Nanobody variants against a Clostridium GIY-YIG nuclease family protein

A methionine on a strand of the target, a GIY-YIG nuclease family protein from Clostridium, lay within a site bordered by a polar loop and a helical stretch of mixed acidic and hydrophobic character. All structures and binding outcomes described here were computed, and none was measured.

Target sequence: MGVYIIVNKTRSNDKELIIKIGCSKNIHNRFKQIKKSFIFNGIKDELEIMQVIRCNKYKIMEKHLHQIMHSKKLINKYGNEWFKTDEDFLNRALMRIDLNYYK

Starting nanobody: DVQLVESGGGLVQAGGSLRLSCAASGFFIIFSTVYWGRQAPGKGREWVSFIKGWRGSIAYASSVKGRFTISRDNAKNTLYLQMNNLKPEDTALYYCAKTHLSDGGPPRFSWGQGTQVTVSS

Backbone model:
């Protein structure tokens, strides 16, 4: 259980990351559901889990990460949990999370 | 604070193998360029291998290509170096390093204390 970061490999490059930040009790099952949803909607984009942060208070952590990432939120067809960012911003955003607080 | 802690060094016979580990904290290795480097006695520092960014692009110095394999475990935030067919000339202090982004200035590095690898003939 924890927070996951999924990258859209098809729409990302070295300078720009298109990512989803979510949480689940079972991250691998959740990832399978997301992939099936893309296939069902005819979206051929390739997805990958790029990072997992395991914690007990994962819903609270997700909300805090979404607040930190607010300026990077995509306003488009992928929904409310997708962001357009870069590696440096994402690295710094993740480092603002105190893992001890979310245990 | 950026911290890099190497382990897995030791004394090994020529032709042998070792696996080095580098535990990173204070940053996420998936979003960085991370290196293995080495310094032999009486010589300058030499880069060995790196992994760059989320795509995980890998490069090797010509002297180790085909013998050494760099890898990482992003979930454990740990960098590895598998060293096979070791030679006496591979004897060195091995360290991992991270670059810091710079606004047009020279790149800055954080590195660990290193782990000694000694290859006997």

Residues are numbered sequentially along each chain, without an antibody numbering scheme, and every mutation was in the nanobody. At the start, that methionine, target M50, touched nanobody I30 and F31 in CDR1 and W54 in CDR2.

Step 1. The mutations were F to Y at position 28 and I to V at position 30, both in CDR1. F28 had rested on target Q51, L94 and M95, with a backbone hydrogen bond to N91, while I30 had touched target M50. Predicted binding improved, and the variant became the running best. Y28 kept the same packing partners without the hydrogen bond, and V30 only grazed the target. A hydroxyl may suit the partly polar surroundings of target Q51, but neither mutation was tested alone.

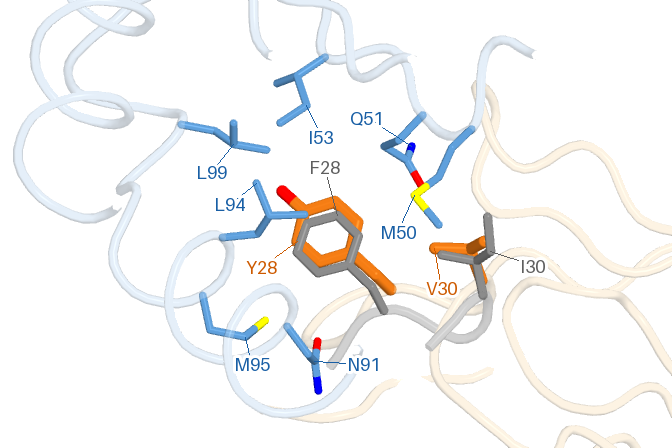
F to Y at position 28 and I to V at position 30, with old side chains gray, new ones orange and target residues, including M50, Q51, L94 and M95, blue. Dashes in these pictures mark polar contacts in a single prediction; only those that persist from model to model count as bonds in the text.

Step 2. F to M at position 27 replaced a CDR1 ring that had only brushed target M95. The variant outperformed the running best in silico and was carried forward. M27 made equally faint contact, while nanobody framework residue N74 gained a hydrogen bond to the backbone of target M50. The benefit may have been indirect, through a shift in how the nanobody sat.

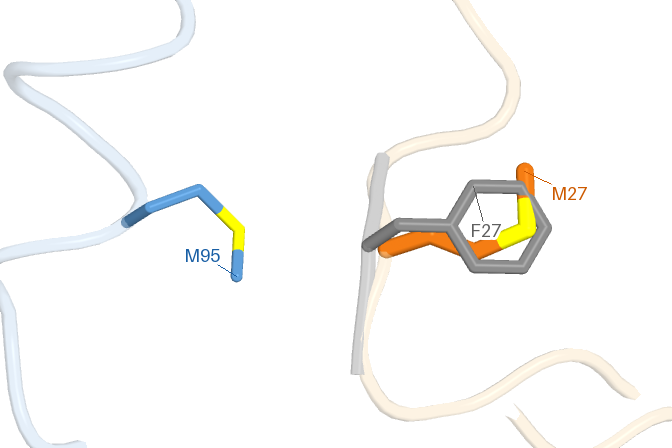
F to M at position 27, beside target M95.

Step 3. M to F at position 27 was combined with F to L at position 31. M27 had grazed target M95, and F31 had lain against target M50, E87, L90, N91 and L94. Predicted binding improved, and both mutations were kept. L31 retained those partners except L94. Hydrogen bonds formed from nanobody S32 and the Y28 backbone to target N91, and from nanobody W54 to the backbone of target N13. Because this design differed from that of step 1 only at position 31, leucine accounted for the gain over it, perhaps by letting neighboring residues settle closer.

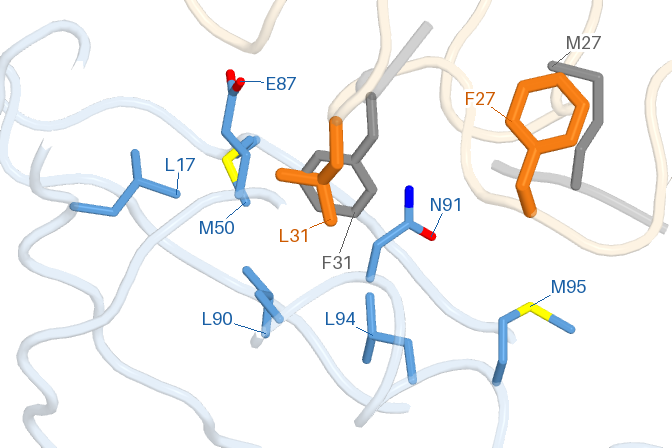
F to L at position 31 and M to F at position 27, with target M50, E87, L90, N91 and M95.

Step 4. L to A at position 31 came with R to H at position 55, in CDR2. L31 had packed against target M50, E87, L90 and N91, and R55 had formed a salt bridge with target D14 and a hydrogen bond to the S12 backbone. Predicted binding was greatly reduced, so the running best stood. No reliable pose emerged. Alanine offers little hydrophobic surface, and histidine is shorter than arginine and mostly neutral, so either could have contributed.

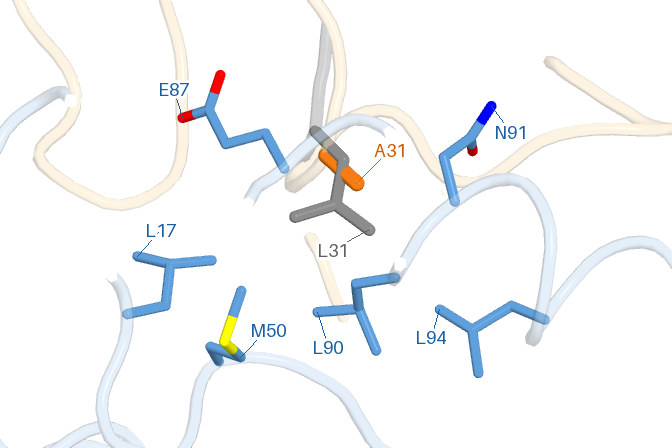
L to A at position 31, among target M50, E87, L90 and N91.

Step 5. The mutations were S to T at position 32 and W to A at position 54. S32 had hydrogen-bonded to target N91. W54 had nestled among target V7, K9, S12, N13, L17, M50 and E87, with hydrogen bonds to N13 and E87. The variant underperformed badly in silico and was dropped. It could not be placed on the target with confidence. Removing the large indole ring seemed the likelier cause, although the threonine's effect was not separated.

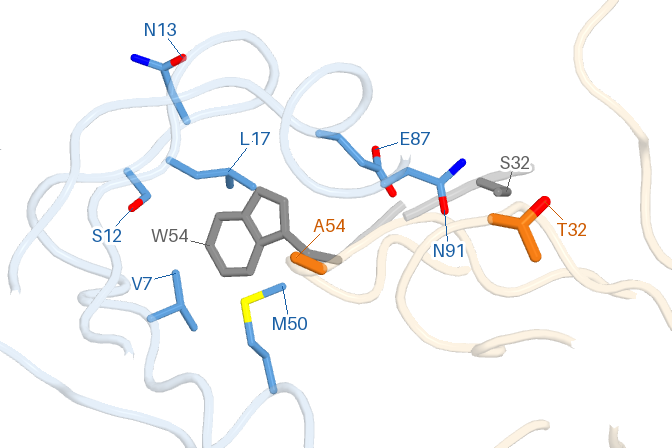
W to A at position 54 and S to T at position 32, with target V7, N13, L17, M50, E87 and N91.

Step 6. L to V at position 31 and R to S at position 55 replaced the leucine on target M50 and L90 and the arginine paired with target D14. Predicted binding was sharply reduced, and neither mutation was kept. The pose was too uncertain to interpret. Valine may have fallen short of the hydrophobic patch, and serine cannot form a salt bridge.

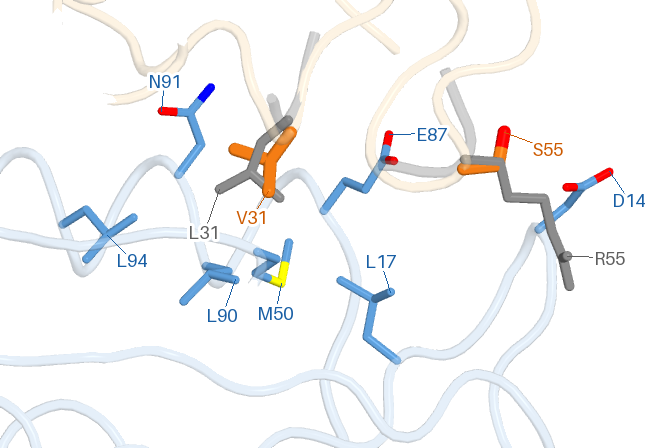
L to V at position 31 and R to S at position 55, with target D14, M50, E87 and L90.

Step 7. In CDR3, T to K at position 99 accompanied L to R at position 101. T99 had made no lasting target contact, and L101 had only skimmed target D88. This variant outperformed the running best in silico and replaced it. R101 lay against D88 and formed a salt bridge with it, despite the nearby positive charge of target R92, while K99 found no steady partner. The new charge pair was a plausible explanation, but it was not isolated.

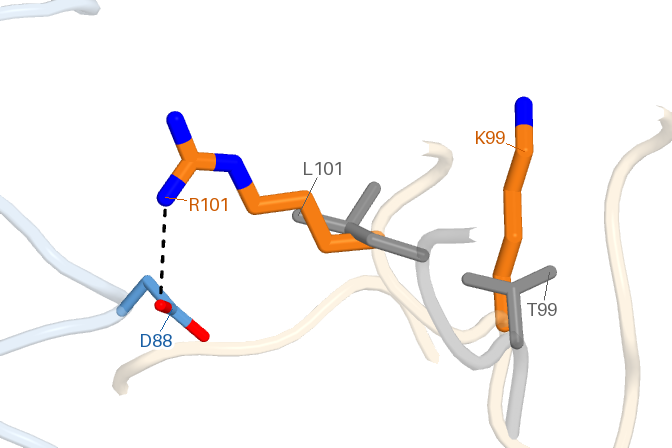
L to R at position 101 and T to K at position 99, with target D88.

Step 8. L to E at position 31 was paired with W to Y at position 54. Both old residues had touched target M50 and E87, and W54 had also reached the target loop around N13. Predicted binding was much reduced, leaving the step 7 design as the running best. No dependable pose was obtained. Glutamate would put a negative charge on a largely hydrophobic patch beside target E87, and tyrosine might not fill the tryptophan's space.

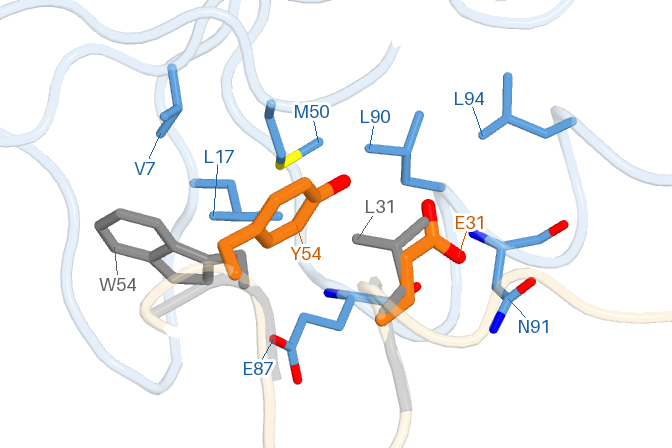
W to Y at position 54 and L to E at position 31, laid onto the earlier design's pose, with target V7, L17, M50, E87 and L90.

Step 9. The mutations were L to I at position 31 and R to Y at position 55. L31 had sat on the patch around target M50, and R55 had engaged target S12 and D14. The pair underperformed by a wide margin in silico and was set aside. I31 kept leucine's partners and added a backbone hydrogen bond to target N91, but Y55 had no stable contact. Nanobody W54 lost its hydrogen bond to target N13 and its packing against N13 and E87, suggesting that CDR2 had loosened.

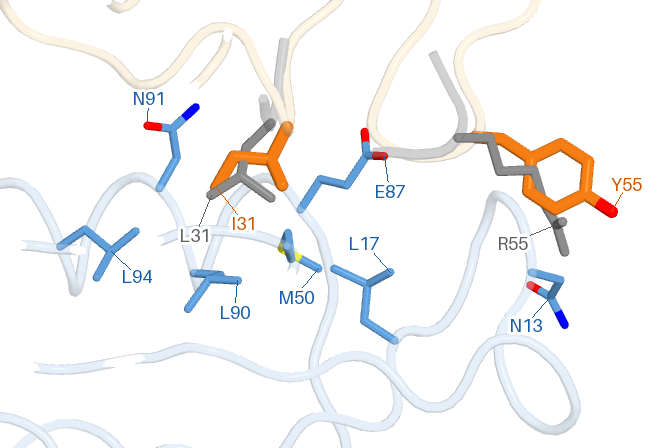
L to I at position 31 and R to Y at position 55, with target N13, M50, E87, L90 and N91.

Step 10. G to H at position 53 added a side chain in CDR2 where glycine had scarcely met target E87. Predicted binding was reduced, so glycine stayed. H53 touched target D14 and E87 and hydrogen-bonded to E87, and these added contacts did not explain the result. The loop may have depended on glycine's small size or backbone freedom.

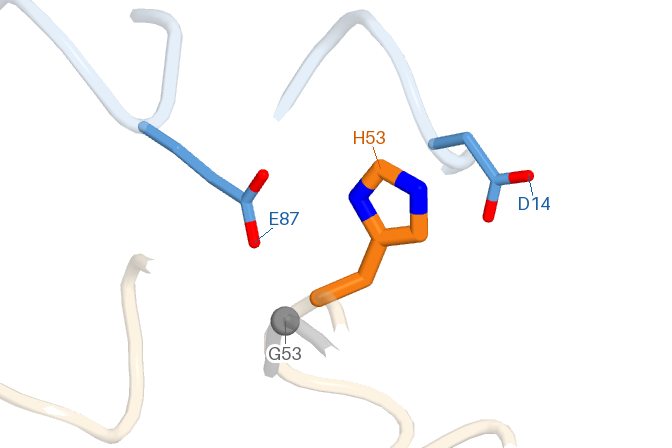
G to H at position 53, near target D14 and E87.

Step 11. L to G at position 31 and S to K at position 32 altered adjacent CDR1 residues, which had supplied packing around target M50 and a hydrogen bond to target N91, respectively. Predicted binding was greatly reduced, and the variant was discarded. G31 merely brushed target E87, while K32 rested on target N91 and formed a salt bridge with D88. Nanobody V30 and N74 also gained hydrogen bonds. These polar additions apparently could not replace the leucine's packing, though the lysine may have carried its own cost.

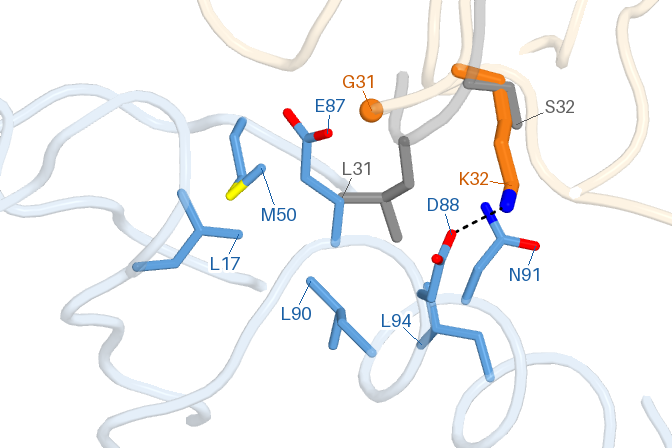
L to G at position 31 and S to K at position 32, with target M50, E87, D88, L90 and N91.

Step 12. R to Y at position 55, this time alone, replaced the partner of target S12 and D14. The variant underperformed in silico and was not kept. Y55 leaned on target N13 and D14 without the salt bridge or hydrogen bond, suggesting that this loop favored a positive charge over aromatic packing. The loss was smaller than in step 9, implying that isoleucine at position 31 had added to the penalty there.

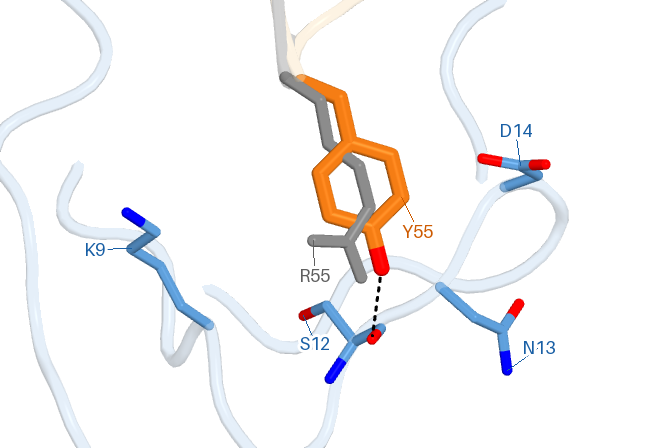
R to Y at position 55, beside target K9, S12, N13 and D14.

Step 13. Y to I at position 28 exchanged the ring that had covered target Q51, L94 and M95 for a branched side chain. Predicted binding was reduced, and tyrosine was retained. I28 kept the backbone hydrogen bond to target N91 and touched N91, L94 and M95, but no longer reached Q51. Nanobody V30 and N74 gained contacts with target M50. A ring probably spanned the gap between the target's strand and helix better.

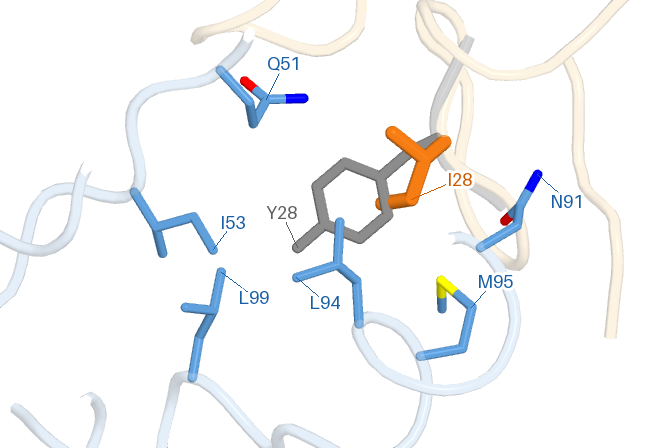
Y to I at position 28, with target Q51, N91, L94 and M95.

Step 14. Y to L at position 28 came with R to P at position 101. Y28 had stretched from target Q51 to L94 and M95, and R101 had paired with target D88. In silico the variant underperformed heavily, and the running best remained. L28 lost the Q51 contact, while P101 touched D88 without a salt bridge. Both losses may have mattered, and proline could also have constrained CDR3.

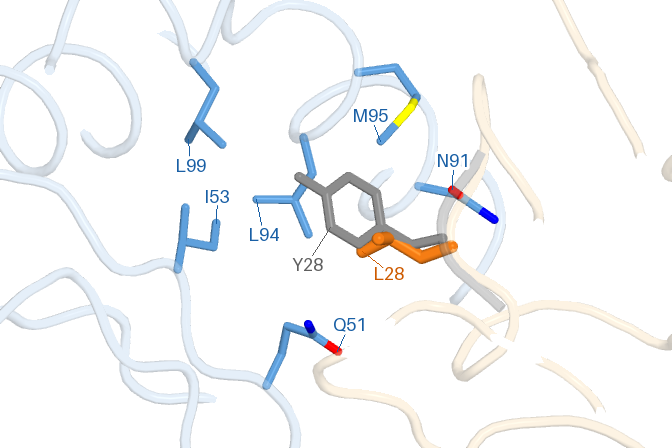
Y to L at position 28, with target Q51, N91, L94 and M95.

Step 15. Y to I at position 28 and L to I at position 31 changed the residues lying on target Q51, L94 and M95 and on target M50, E87, L90 and N91. Predicted binding was sharply reduced, and both mutations were dropped. No trustworthy pose was found. The loss exceeded that of step 13, again suggesting that isoleucine, which branches closer to the backbone, fitted position 31 less well than leucine.

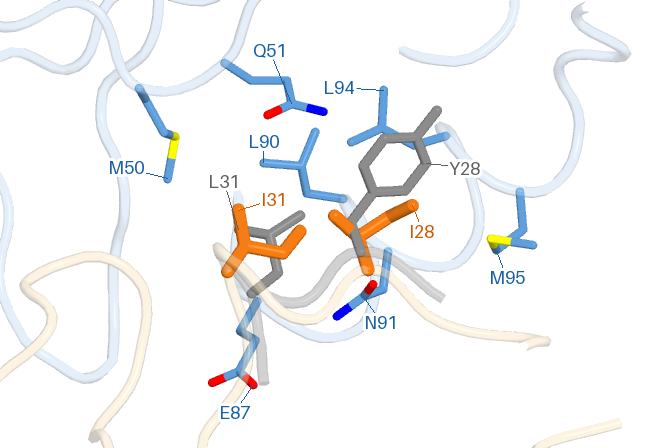
L to I at position 31 and Y to I at position 28, with target M50, Q51, L90, L94 and M95.

Step 16. G to V at position 26 and G to R at position 53 replaced glycines that had lightly touched target M95 and E87, respectively. The variant greatly underperformed in silico and was not carried forward. V26 still only grazed M95. R53 formed salt bridges with target D14 and E87, but nanobody S32 and W54 lost their hydrogen bonds to the target, while V30 and N74 gained contacts with target M50. Bulk at either glycine may have displaced the loops.

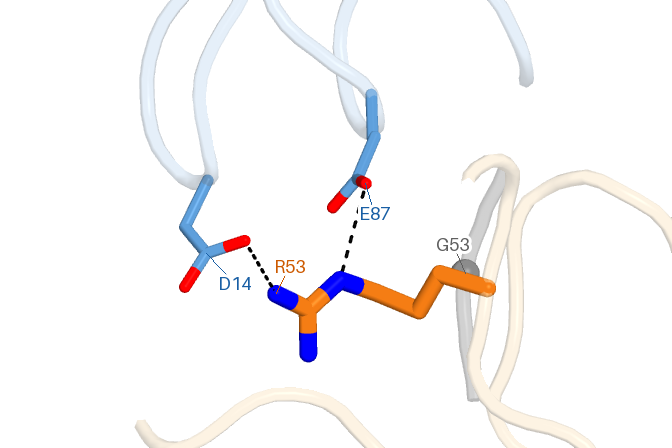
G to R at position 53, near target D14 and E87.

Step 17. F to Y at position 27 added a hydroxyl to a ring in faint contact with target N91 and M95. Predicted binding was reduced, so phenylalanine stayed. Y27 remained just as peripheral, but nanobody S32 lost its hydrogen bond to target N91, and nanobody V30 came against target M50. A rearrangement of CDR1 was a possible cause.

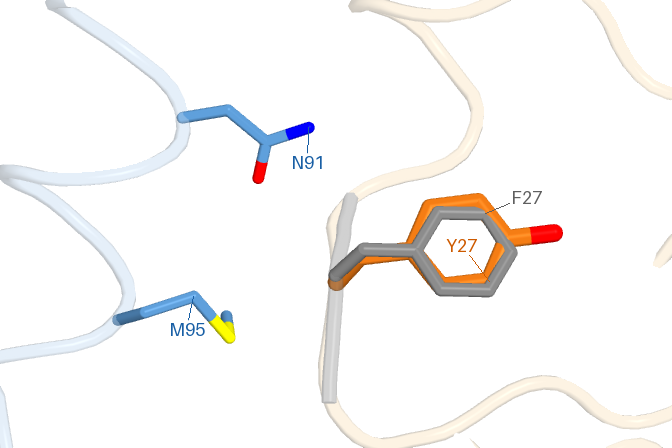
F to Y at position 27, beside target N91 and M95.

Step 18. L to Y at position 31 and W to V at position 54 enlarged one side chain and shrank another, both of which had touched target M50 and E87. Predicted binding was greatly reduced, and the running best was unchanged. The nanobody's placement was uncertain. Tyrosine may have crowded the leucine's patch, while valine probably left much of the tryptophan's space empty.

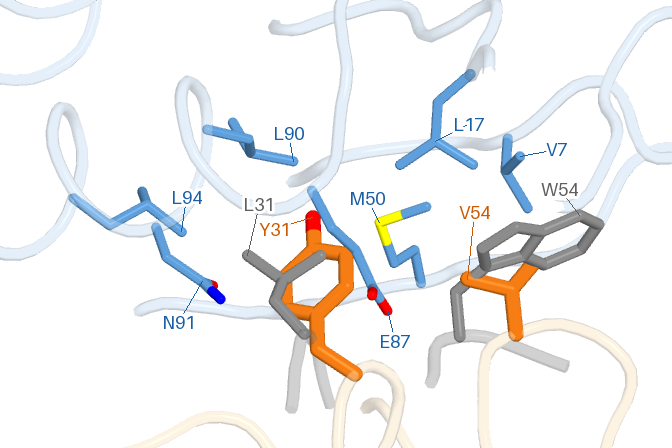
W to V at position 54 and L to Y at position 31, with target V7, L17, M50, E87 and L90.

The best design overall was that of step 7, which far outperformed the start in silico. It differed from the starting nanobody by carrying Y28, V30, L31, K99 and R101.

Final nanobody: DVQLVESGGGLVQAGGSLRLSCAASGFYIVLSTVYWGRQAPGKGREWVSFIKGWRGSIAYASSVKGRFTISRDNAKNTLYLQMNNLKPEDTALYYCAKKHRSDGGPPRFSWGQGTQVTVSS

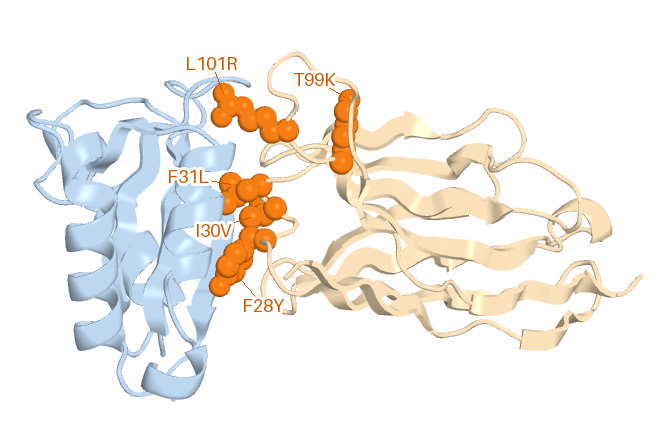
The whole final complex, with the target pale blue, the nanobody pale orange and side chains that differ from the start as orange spheres.

The predictions favored a hydrophobic center flanked by charge pairs. At the center, nanobody W54 and L31 shared target M50 and E87. Every replacement of the tryptophan fared poorly, though always alongside another mutation, and leucine suited position 31 better than phenylalanine or isoleucine. An aromatic residue at position 28 linked target Q51 with L94 and M95, while nanobody S32 hydrogen-bonded to target N91. On the flanks, arginine at position 55 paired with target D14 and arginine at position 101 with target D88, with more direct evidence for the former. The predictions argued against shrinking or charging the central side chains, placing large residues at position 53 or putting tyrosine at position 27. Added salt bridges did not rescue predicted binding in variants that lost central packing or existing hydrogen bonds.